The target is an EF-hand domain-containing protein: MIKGRLKNGFDIILQDEAVDDFEVFEALCDLEGDDADMKQILFIYRRLLGKEQYEALKAYLTEKDGRISLTEMMEILEEILGMSNETKNS

The starting nanobody, numbered sequentially along its chain: QVQLVESGGGLVQAGASLRLSCAASGSSFSYLGSVIGWYRQAPGKQRELVAAIRGLLGFTNYADSVKGRFTISRDRAKNMVYLQMNSLKPEDTAVYYCNFRRKLGLLEENSWGQGTQVTVSS

Predicted starting complex, target first:
């Protein structure tokens, strides 16, 4: 498992199976392909974090900011996706 | 709001190479779901797509007229996007613009740089 702290102070745990997941890769391809399927953001979030951590992240943001920013959620997802690369890429 | 600054343009002879740079900055800048591209506009013509790089995965696409000669690349750590232009032809003469686009539901972003002139003489 990978443990990390987001820039906003929220702690997350990524299971090894979640970071090595072909369906997450497919979802990324669909999100960033010609047809830009934005629903994949929700799938990727829930698959990487699991339901409990995903809901806890949203609650954390609501408590901290009084709302959940769309652009912040995109930045956070990018940060999470980069965490597995920090242990493997130089 | 994303800000873009191009550099690297100039006057060169046909067959030469140039490398254009685009520095991206601004609050909330990220690659996921974005399209960053180079466009060009020759005098009296419409602005046209030259090359683009998509999202975090970085899929690329090119206009047919530049395939095999131009390469788009980036350095994500420095927020830089590059256009390597080889085997330049007089028809590549144009102002080259960097562009950032991202649509997040109702939030739409579309930012342009100031442009950099590329002139290719025979």
């Amino acid at each position: 498992m990978i443990k990390g702290r987001l820039k906003n102070g929220f702690d997350i745990i990524l299971q090894d199976e979640a970071v090595d997941d072909f369906e997450v890769f497919e979802a990324l391809c669909d999100l960033e392909g010609d047809d830009a399927d934005m629903k994949q953001i929700l799938f990727i979030y829930r698959r990487l974090l699991g339901k409990e951590q995903y809901e806890a992240l949203k609650a954390y943001l609501t408590e901290k900011d009084g709302r959940i920013s769309l652009t912040e959620m995109m930045e956070i997802l990018e940060e999470i996706l980069g965490m597995s690369n920090e242990t493997k890429n130089s | 709001q994303v800000q873009l600054v191009e550099s690297g343009g100039g006057l060169v002879q046909a067959g030469a190479s140039l490398r254009l740079s685009c520095a991206a900055s601004g609050s909330s800048f990220s690659y996921l779901g974005s399209v960053i591209g180079w466009y060009r506009q020759a005098p009296g013509k419409q602005r046209e797509l030259v090359a683009a790089i998509r999202g975090l995965l970085g899929f690329t696409n090119y206009a047919d007229s530049v395939k095999g000669r131009f390469t788009i690349s980036r350095d994500r750590a420095k927020n830089m996007v590059y256009l390597q232009m080889n085997s330049l032809k007089p028809e590549d003469t144009a102002v080259y613009y960097c562009n950032f686009r991202r649509k997040l539901g109702l939030l739409e972003e579309n930012s342009w740089g100031q442009g950099t002139q590329v002139t290719v003489s025979s």

All structures and outcomes here come from computed predictions of the binding interface, not from measurements.

## Variant 1

The binder's S30 in CDR1 grazes the target's E78, and its L107 in CDR3 brushes target L70 and T71. What happens with S30→F and L107→H?

The variant ranks far lower than the starting design, which remains the current lead. No reliable binding arrangement emerges, so contacts cannot explain the drop.

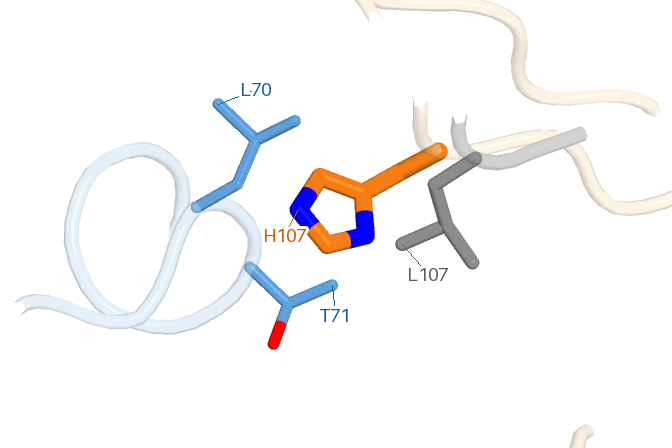
L107→H near target L70 and T71, overlaid on the earlier design's pose, with the old side chain gray, the new one orange and target residues blue. In every panel, a dashed line is a polar contact in that particular model; the text follows the consensus of the predictions, so the two can differ.

## Variant 2

What if S30→F, beside target E78, is paired with E109→T, at a CDR3 position with no lasting target contact?

Predicted affinity decreases, and the binder's placement is again uncertain. Both variants so far share F30, but neither tests it alone.

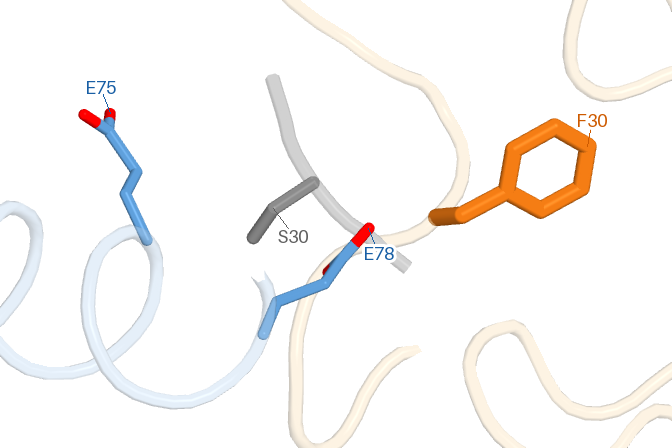
S30→F near target E75 and E78, overlaid on the earlier design's pose.

## Variant 3

In CDR2, the binder's L56 rests against target E78 and L81 while its backbone hydrogen-bonds to target E32. Its K103 in CDR3 skims target M38. How do L56→V and K103→Y fare?

They rank lower, with no dependable model of the complex. Valine may be too short to cover leucine's patch, though the tyrosine could also be responsible.

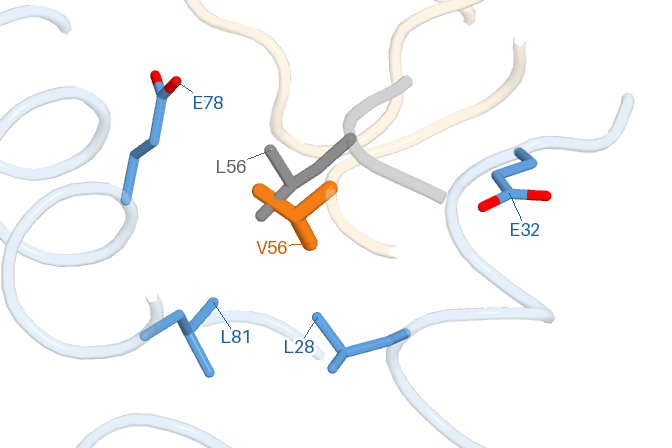
L56→V with target L28, E32, E78 and L81.

## Variant 4

The binder's F29 in CDR1 has no persistent partner, whereas its L57 in CDR2 lies against target L28 and C29 and makes a backbone hydrogen bond to target E32. What follows from F29→L and L57→H?

Predicted affinity decreases sharply, and the binding arrangement is unresolved. Polar histidine plausibly suits this nonpolar patch poorly, but losing F29 might also disturb CDR1.

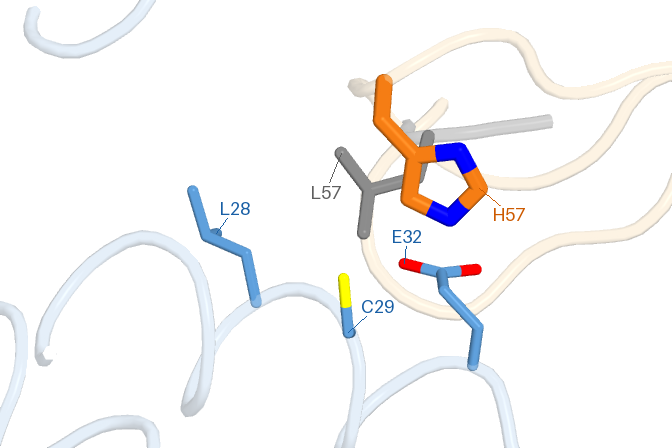
L57→H with target L28, C29 and E32.

## Variant 5

The binder's S28 in CDR1 hydrogen-bonds to target E75, and its L104 in CDR3 nestles against target L70 and M74. What do S28→T and L104→Y do?

The ranking is essentially unchanged, and the starting design stays. T28 trades the hydrogen bond for contact with target T71, while Y104 keeps leucine's partners and adds target M38. The site seems to have room for a ring, although a gain and a loss could be cancelling.

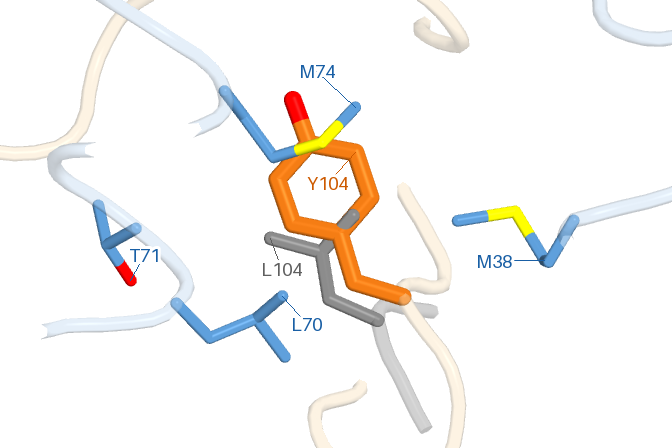
L104→Y with target M38, L70, T71 and M74.

## Variant 6

The binder's G33 in CDR1 offers only a backbone hydrogen bond to target E32, and its R54 in CDR2 forms a salt bridge with target D34. What is the effect of G33→I and R54→K?

Predicted affinity increases, and this becomes the current lead. I33 keeps the backbone bond and settles against target L31, M38 and M74. K54 preserves the salt bridge and hydrogen-bonds to the backbone of the target's G33, while binder L32 gains contact with target E32. Isoleucine probably covers nonpolar surface that glycine leaves bare, though lysine may share the credit.

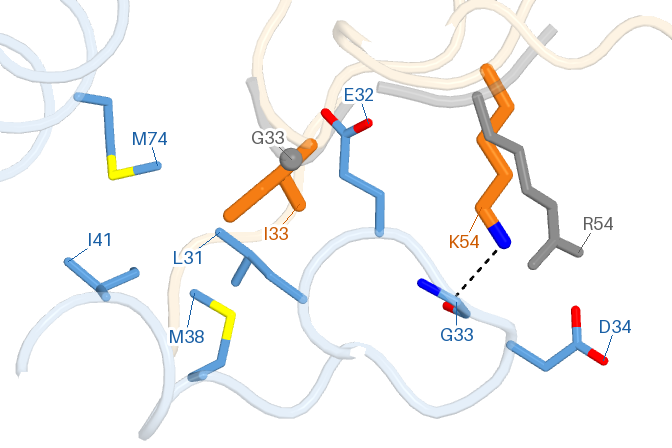
G33→I and R54→K with target L31, E32, G33, D34, M38, I41 and M74.

## Variant 7

In the current lead, binder S30 leans on target E78, and binder G55 in CDR2 just reaches target E32. How does the design respond to S30→N and G55→Y?

It ranks much lower, and the prediction cannot place it reliably. Tyrosine may crowd the loop or prevent a turn that needs glycine, but no contacts are available to support this.

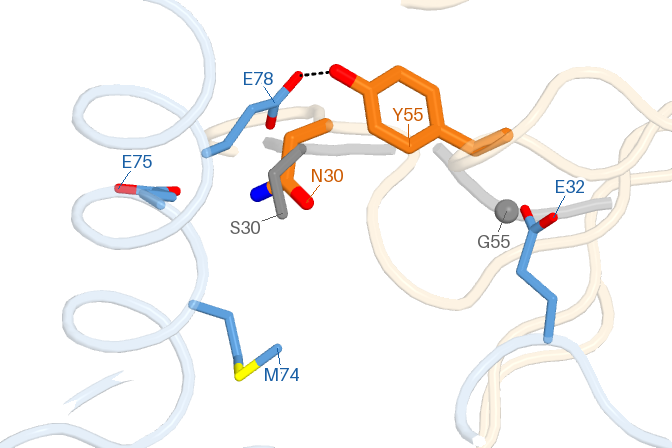
S30→N and G55→Y with target E32, M74, E75 and E78.

## Variant 8

The binder's Y31 in CDR1 meets target E78 through close contact and a backbone hydrogen bond. Its L104 now touches target M38, L70, T71 and M74. What comes of Y31→W and L104→S?

Predicted affinity decreases. W31 preserves tyrosine's interactions, but S104 retains only target M38. Binder L106 and L107 pick up target L70, and binder S30 hydrogen-bonds to target E78. Meanwhile, binder L32 and L56 lose their links to E78, and K54 loses its backbone partner. Small, polar serine probably leaves the hydrophobic patch underfilled.

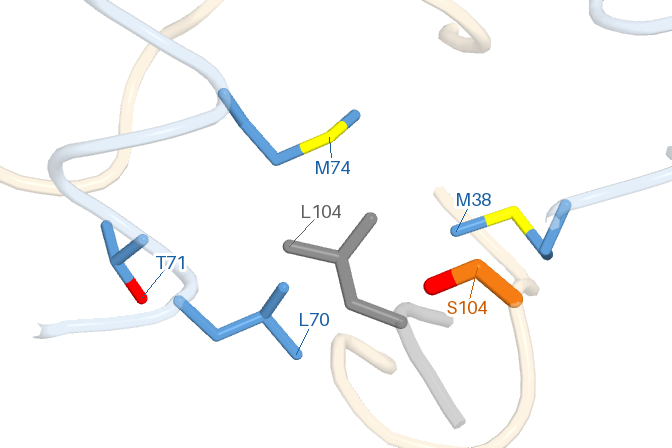
L104→S with target M38, L70, T71 and M74.

## Variant 9

The binder's L32 in CDR1 sits among target L31, E32, M74 and L77, with a backbone hydrogen bond to target E78. Where does L32→F rank when combined with L104→P, at the leucine covering target M38, L70, T71 and M74?

It ranks far below the current lead. F32 reaches target E78 and L81 but loses E32 and the backbone bond, and P104 only grazes target M38. Small gains at binder S30, L57 and L107 do not compensate. Proline likely gives up hydrophobic coverage and constrains CDR3, while phenylalanine may displace CDR1.

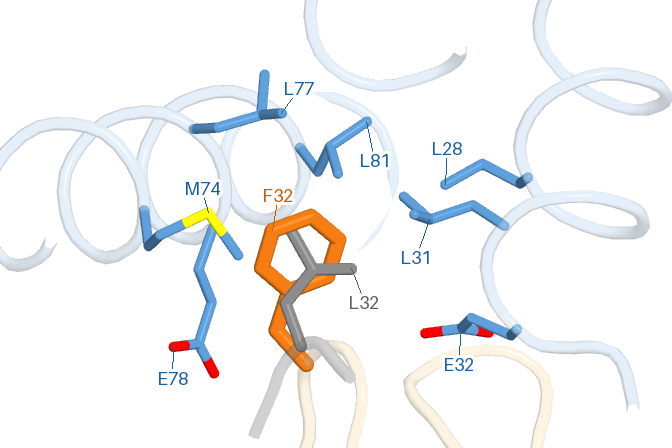
L32→F with target L28, L31, E32, M74, L77, E78 and L81.

## Variant 10

Binder F29 now brushes target E75, while binder L56 still lies against target E78 and L81 and bonds to target E32. What results from F29→Y and L56→N?

The result is a decrease in predicted affinity. Y29 has no stable partner, and N56 keeps only the backbone bond. Binder L32 also loses its contact with target E32 and its bond to target E78. Polar asparagine seems a poor substitute for leucine beside target L81, though it is not tested alone.

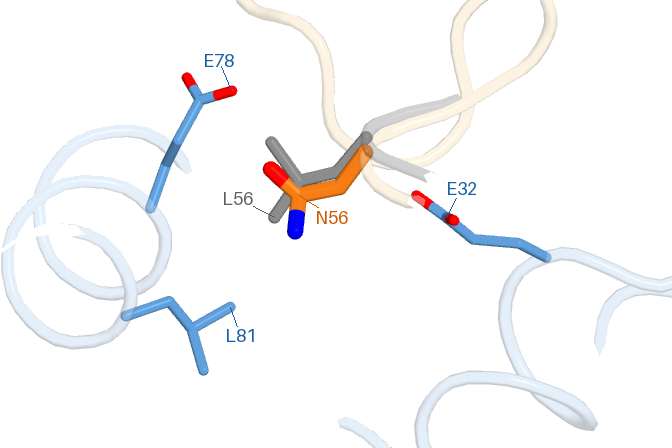
L56→N with target E32, E78 and L81.

## Variant 11

Binder I33 contacts target L31, M38 and M74 and bonds through its backbone to target E32, while binder L107 skims target T71. What happens with I33→F and L107→Y?

Predicted affinity decreases steeply, and no trustworthy arrangement is found. The space that accepts isoleucine may be too tight for a ring, but Y107 could contribute too.

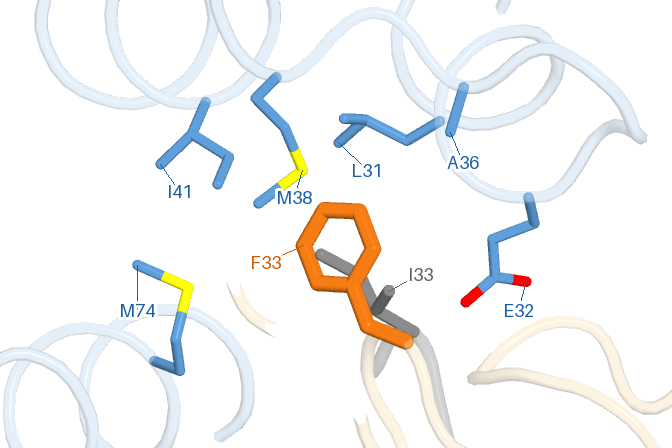
I33→F with target L31, E32, A36, M38, I41 and M74.

## Variant 12

With binder S30 against target E78 and binder L107 lightly touching target T71, how do S30→F and L107→H fare in the current lead?

The variant ranks higher and takes over as the current lead. F30 lies against target M74 and E75, and H107 makes firmer contact with target T71. An aromatic ring is a natural partner for methionine, which may explain part of the gain. The same pair ranks far lower in variant 1, whose only difference is the absence of I33 and K54. Those residues may anchor the binder enough for the new contacts to form.

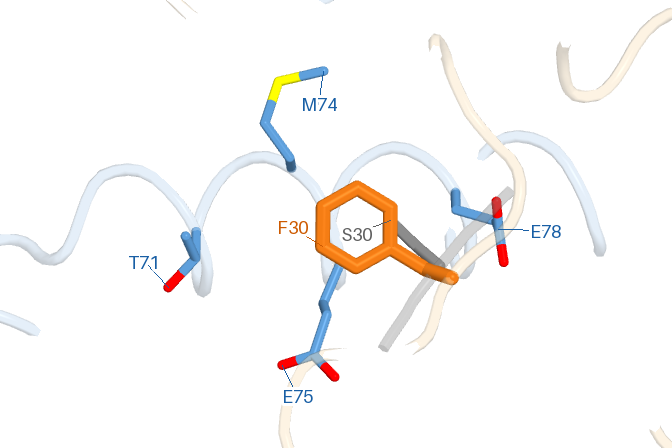
S30→F with target T71, M74, E75 and E78.

## Variant 13

Binder S28 now only grazes target E75, and binder E109 still lacks a lasting partner. What do S28→G and E109→T bring?

Predicted affinity increases, making this the current lead. G28 forms a backbone hydrogen bond to target E75, while T109 stays uninvolved. Binder K54 loses its bond to target G33, and binder H107 loosens from target T71. Glycine may let the backbone approach E75, and removing a negative charge may help against this acidic target. The two effects cannot be separated.

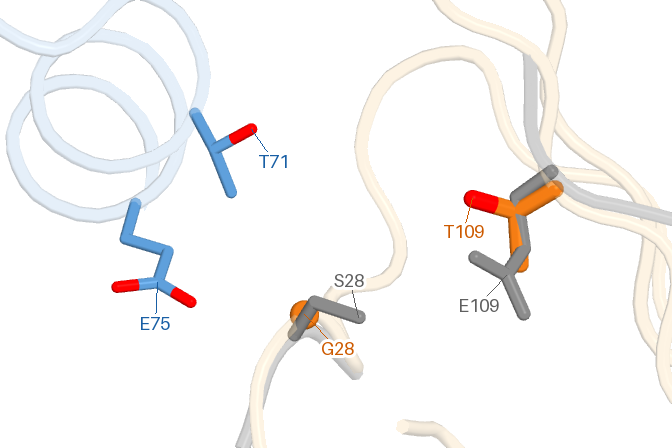
S28→G and E109→T with target T71 and E75.

## Variant 14

Binder Y31 touches and bonds to target E78, and binder L56 covers target E78 and L81 while bonding to target E32. How do Y31→R and L56→W compare?

They rank much lower. R31 makes a salt bridge with target E78 but loses the backbone bond, and W56 keeps leucine's partners. Binder L32, I33 and L57 gain some contact, yet binder F30 leaves target M74 and E75, and L32 leaves target E32. The larger side chains may shift CDR1 at a cost that an exposed salt bridge cannot repay.

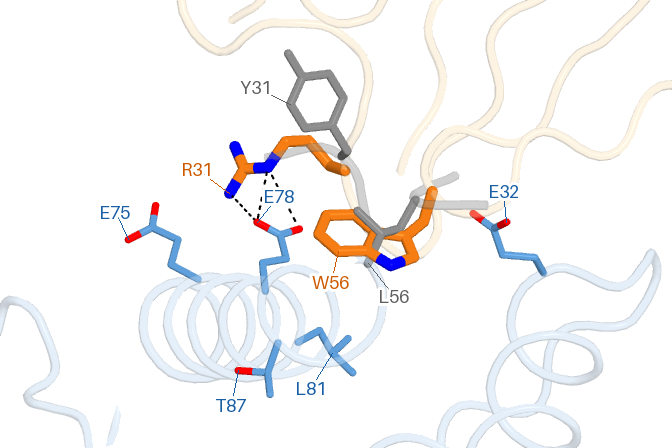
L56→W and Y31→R with target E32, E75, E78, L81 and T87.

## Variant 15

The backbone of binder G28 bonds to target E75. Binder L32 touches target E32, M74 and L77 and bonds to target E78. What follows from G28→A and L32→F?

A large decrease in predicted affinity follows. A28 loses the bond and merely brushes target T71 and E75. F32 keeps its backbone bond and trades target E32 for L31, E78 and L81, while binder I33 loses target M74. As in variant 9, the ring may crowd its surroundings, though alanine could also be costly.

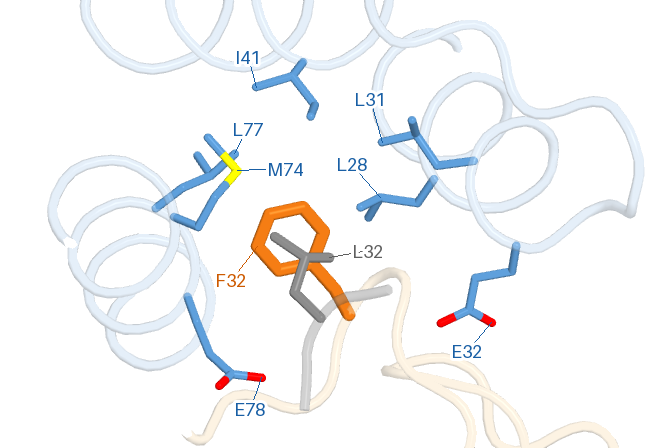
L32→F with target L28, L31, E32, I41, M74, L77 and E78.

## Variant 16

Binder F30 rests on target M74 and E75, and binder H107 just reaches target T71. What is the effect of F30→K and H107→Y?

The variant ranks far lower. K30 touches target E75 without a salt bridge and loses M74, while Y107 lies against target T71. Binder L32 and I33 gain target L81 and M38 respectively, but binder Y31 and L56 no longer press against target E78. Losing the ring beside methionine is a plausible cause, although Y107 also appears in the much lower-ranked variant 11.

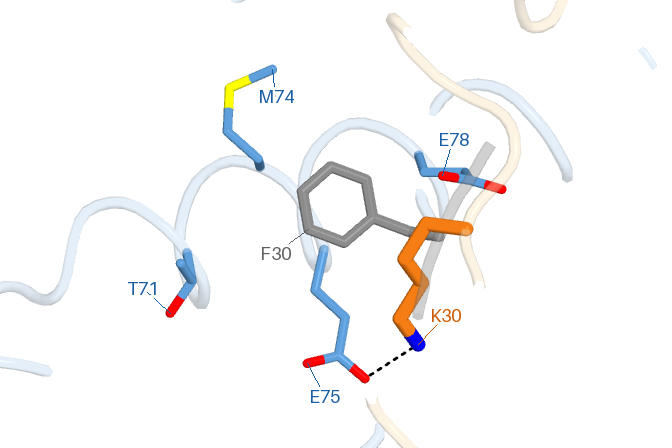
F30→K with target T71, M74, E75 and E78.

## The final design

Variant 13 is the best overall and ranks far higher than the start, with a confidently predicted interface. It carries S28→G, S30→F, G33→I, R54→K, L107→H and E109→T.

Its sequence is: QVQLVESGGGLVQAGASLRLSCAASGSGFFYLISVIGWYRQAPGKQRELVAAIKGLLGFTNYADSVKGRFTISRDRAKNMVYLQMNSLKPEDTAVYYCNFRRKLGLHETNSWGQGTQVTVSS

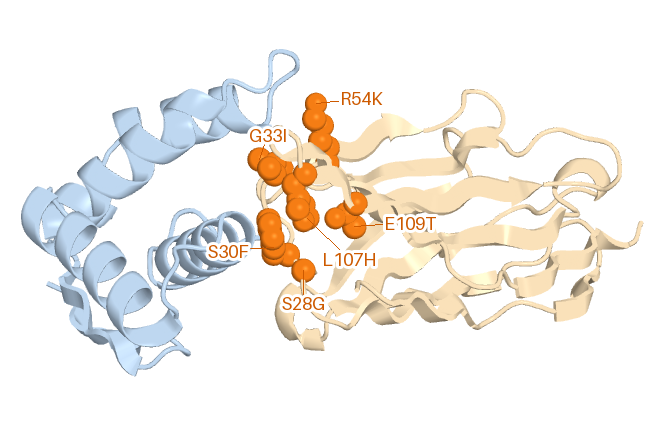
The whole final complex, with the target pale blue, the binder pale orange and side chains that differ from the start as orange spheres.

The predictions favor a binder that covers the target's nonpolar helical surface with well-fitted hydrophobic side chains. In CDR1, that means F30 against target M74, L32 against target M74 and L77, and I33 against target L31 and M74. In CDR2, L56 covers target L81, and L57 covers target L28 and C29. In CDR3, position 104 favors a sizeable side chain, leucine or perhaps tyrosine, over target L70 and M74.

The target's acidic residues are held mostly by the binder's backbone: G28 bonds to target E75, Y31 and L32 to target E78, and I33, L56 and L57 to target E32. A positive side chain at binder position 54 pairs with target D34.

Because every replacement is tested in a pair, the cautions are tentative. The predictions disfavor larger rings at binder positions 32, 33, 55 and 56, shorter or polar substitutes for L56, L57 and L104, and positive charges at 30 or 31 in place of aromatic contact. They favor F30 and H107 only with I33 and K54 already present, so a replacement is best judged in the design that will carry it.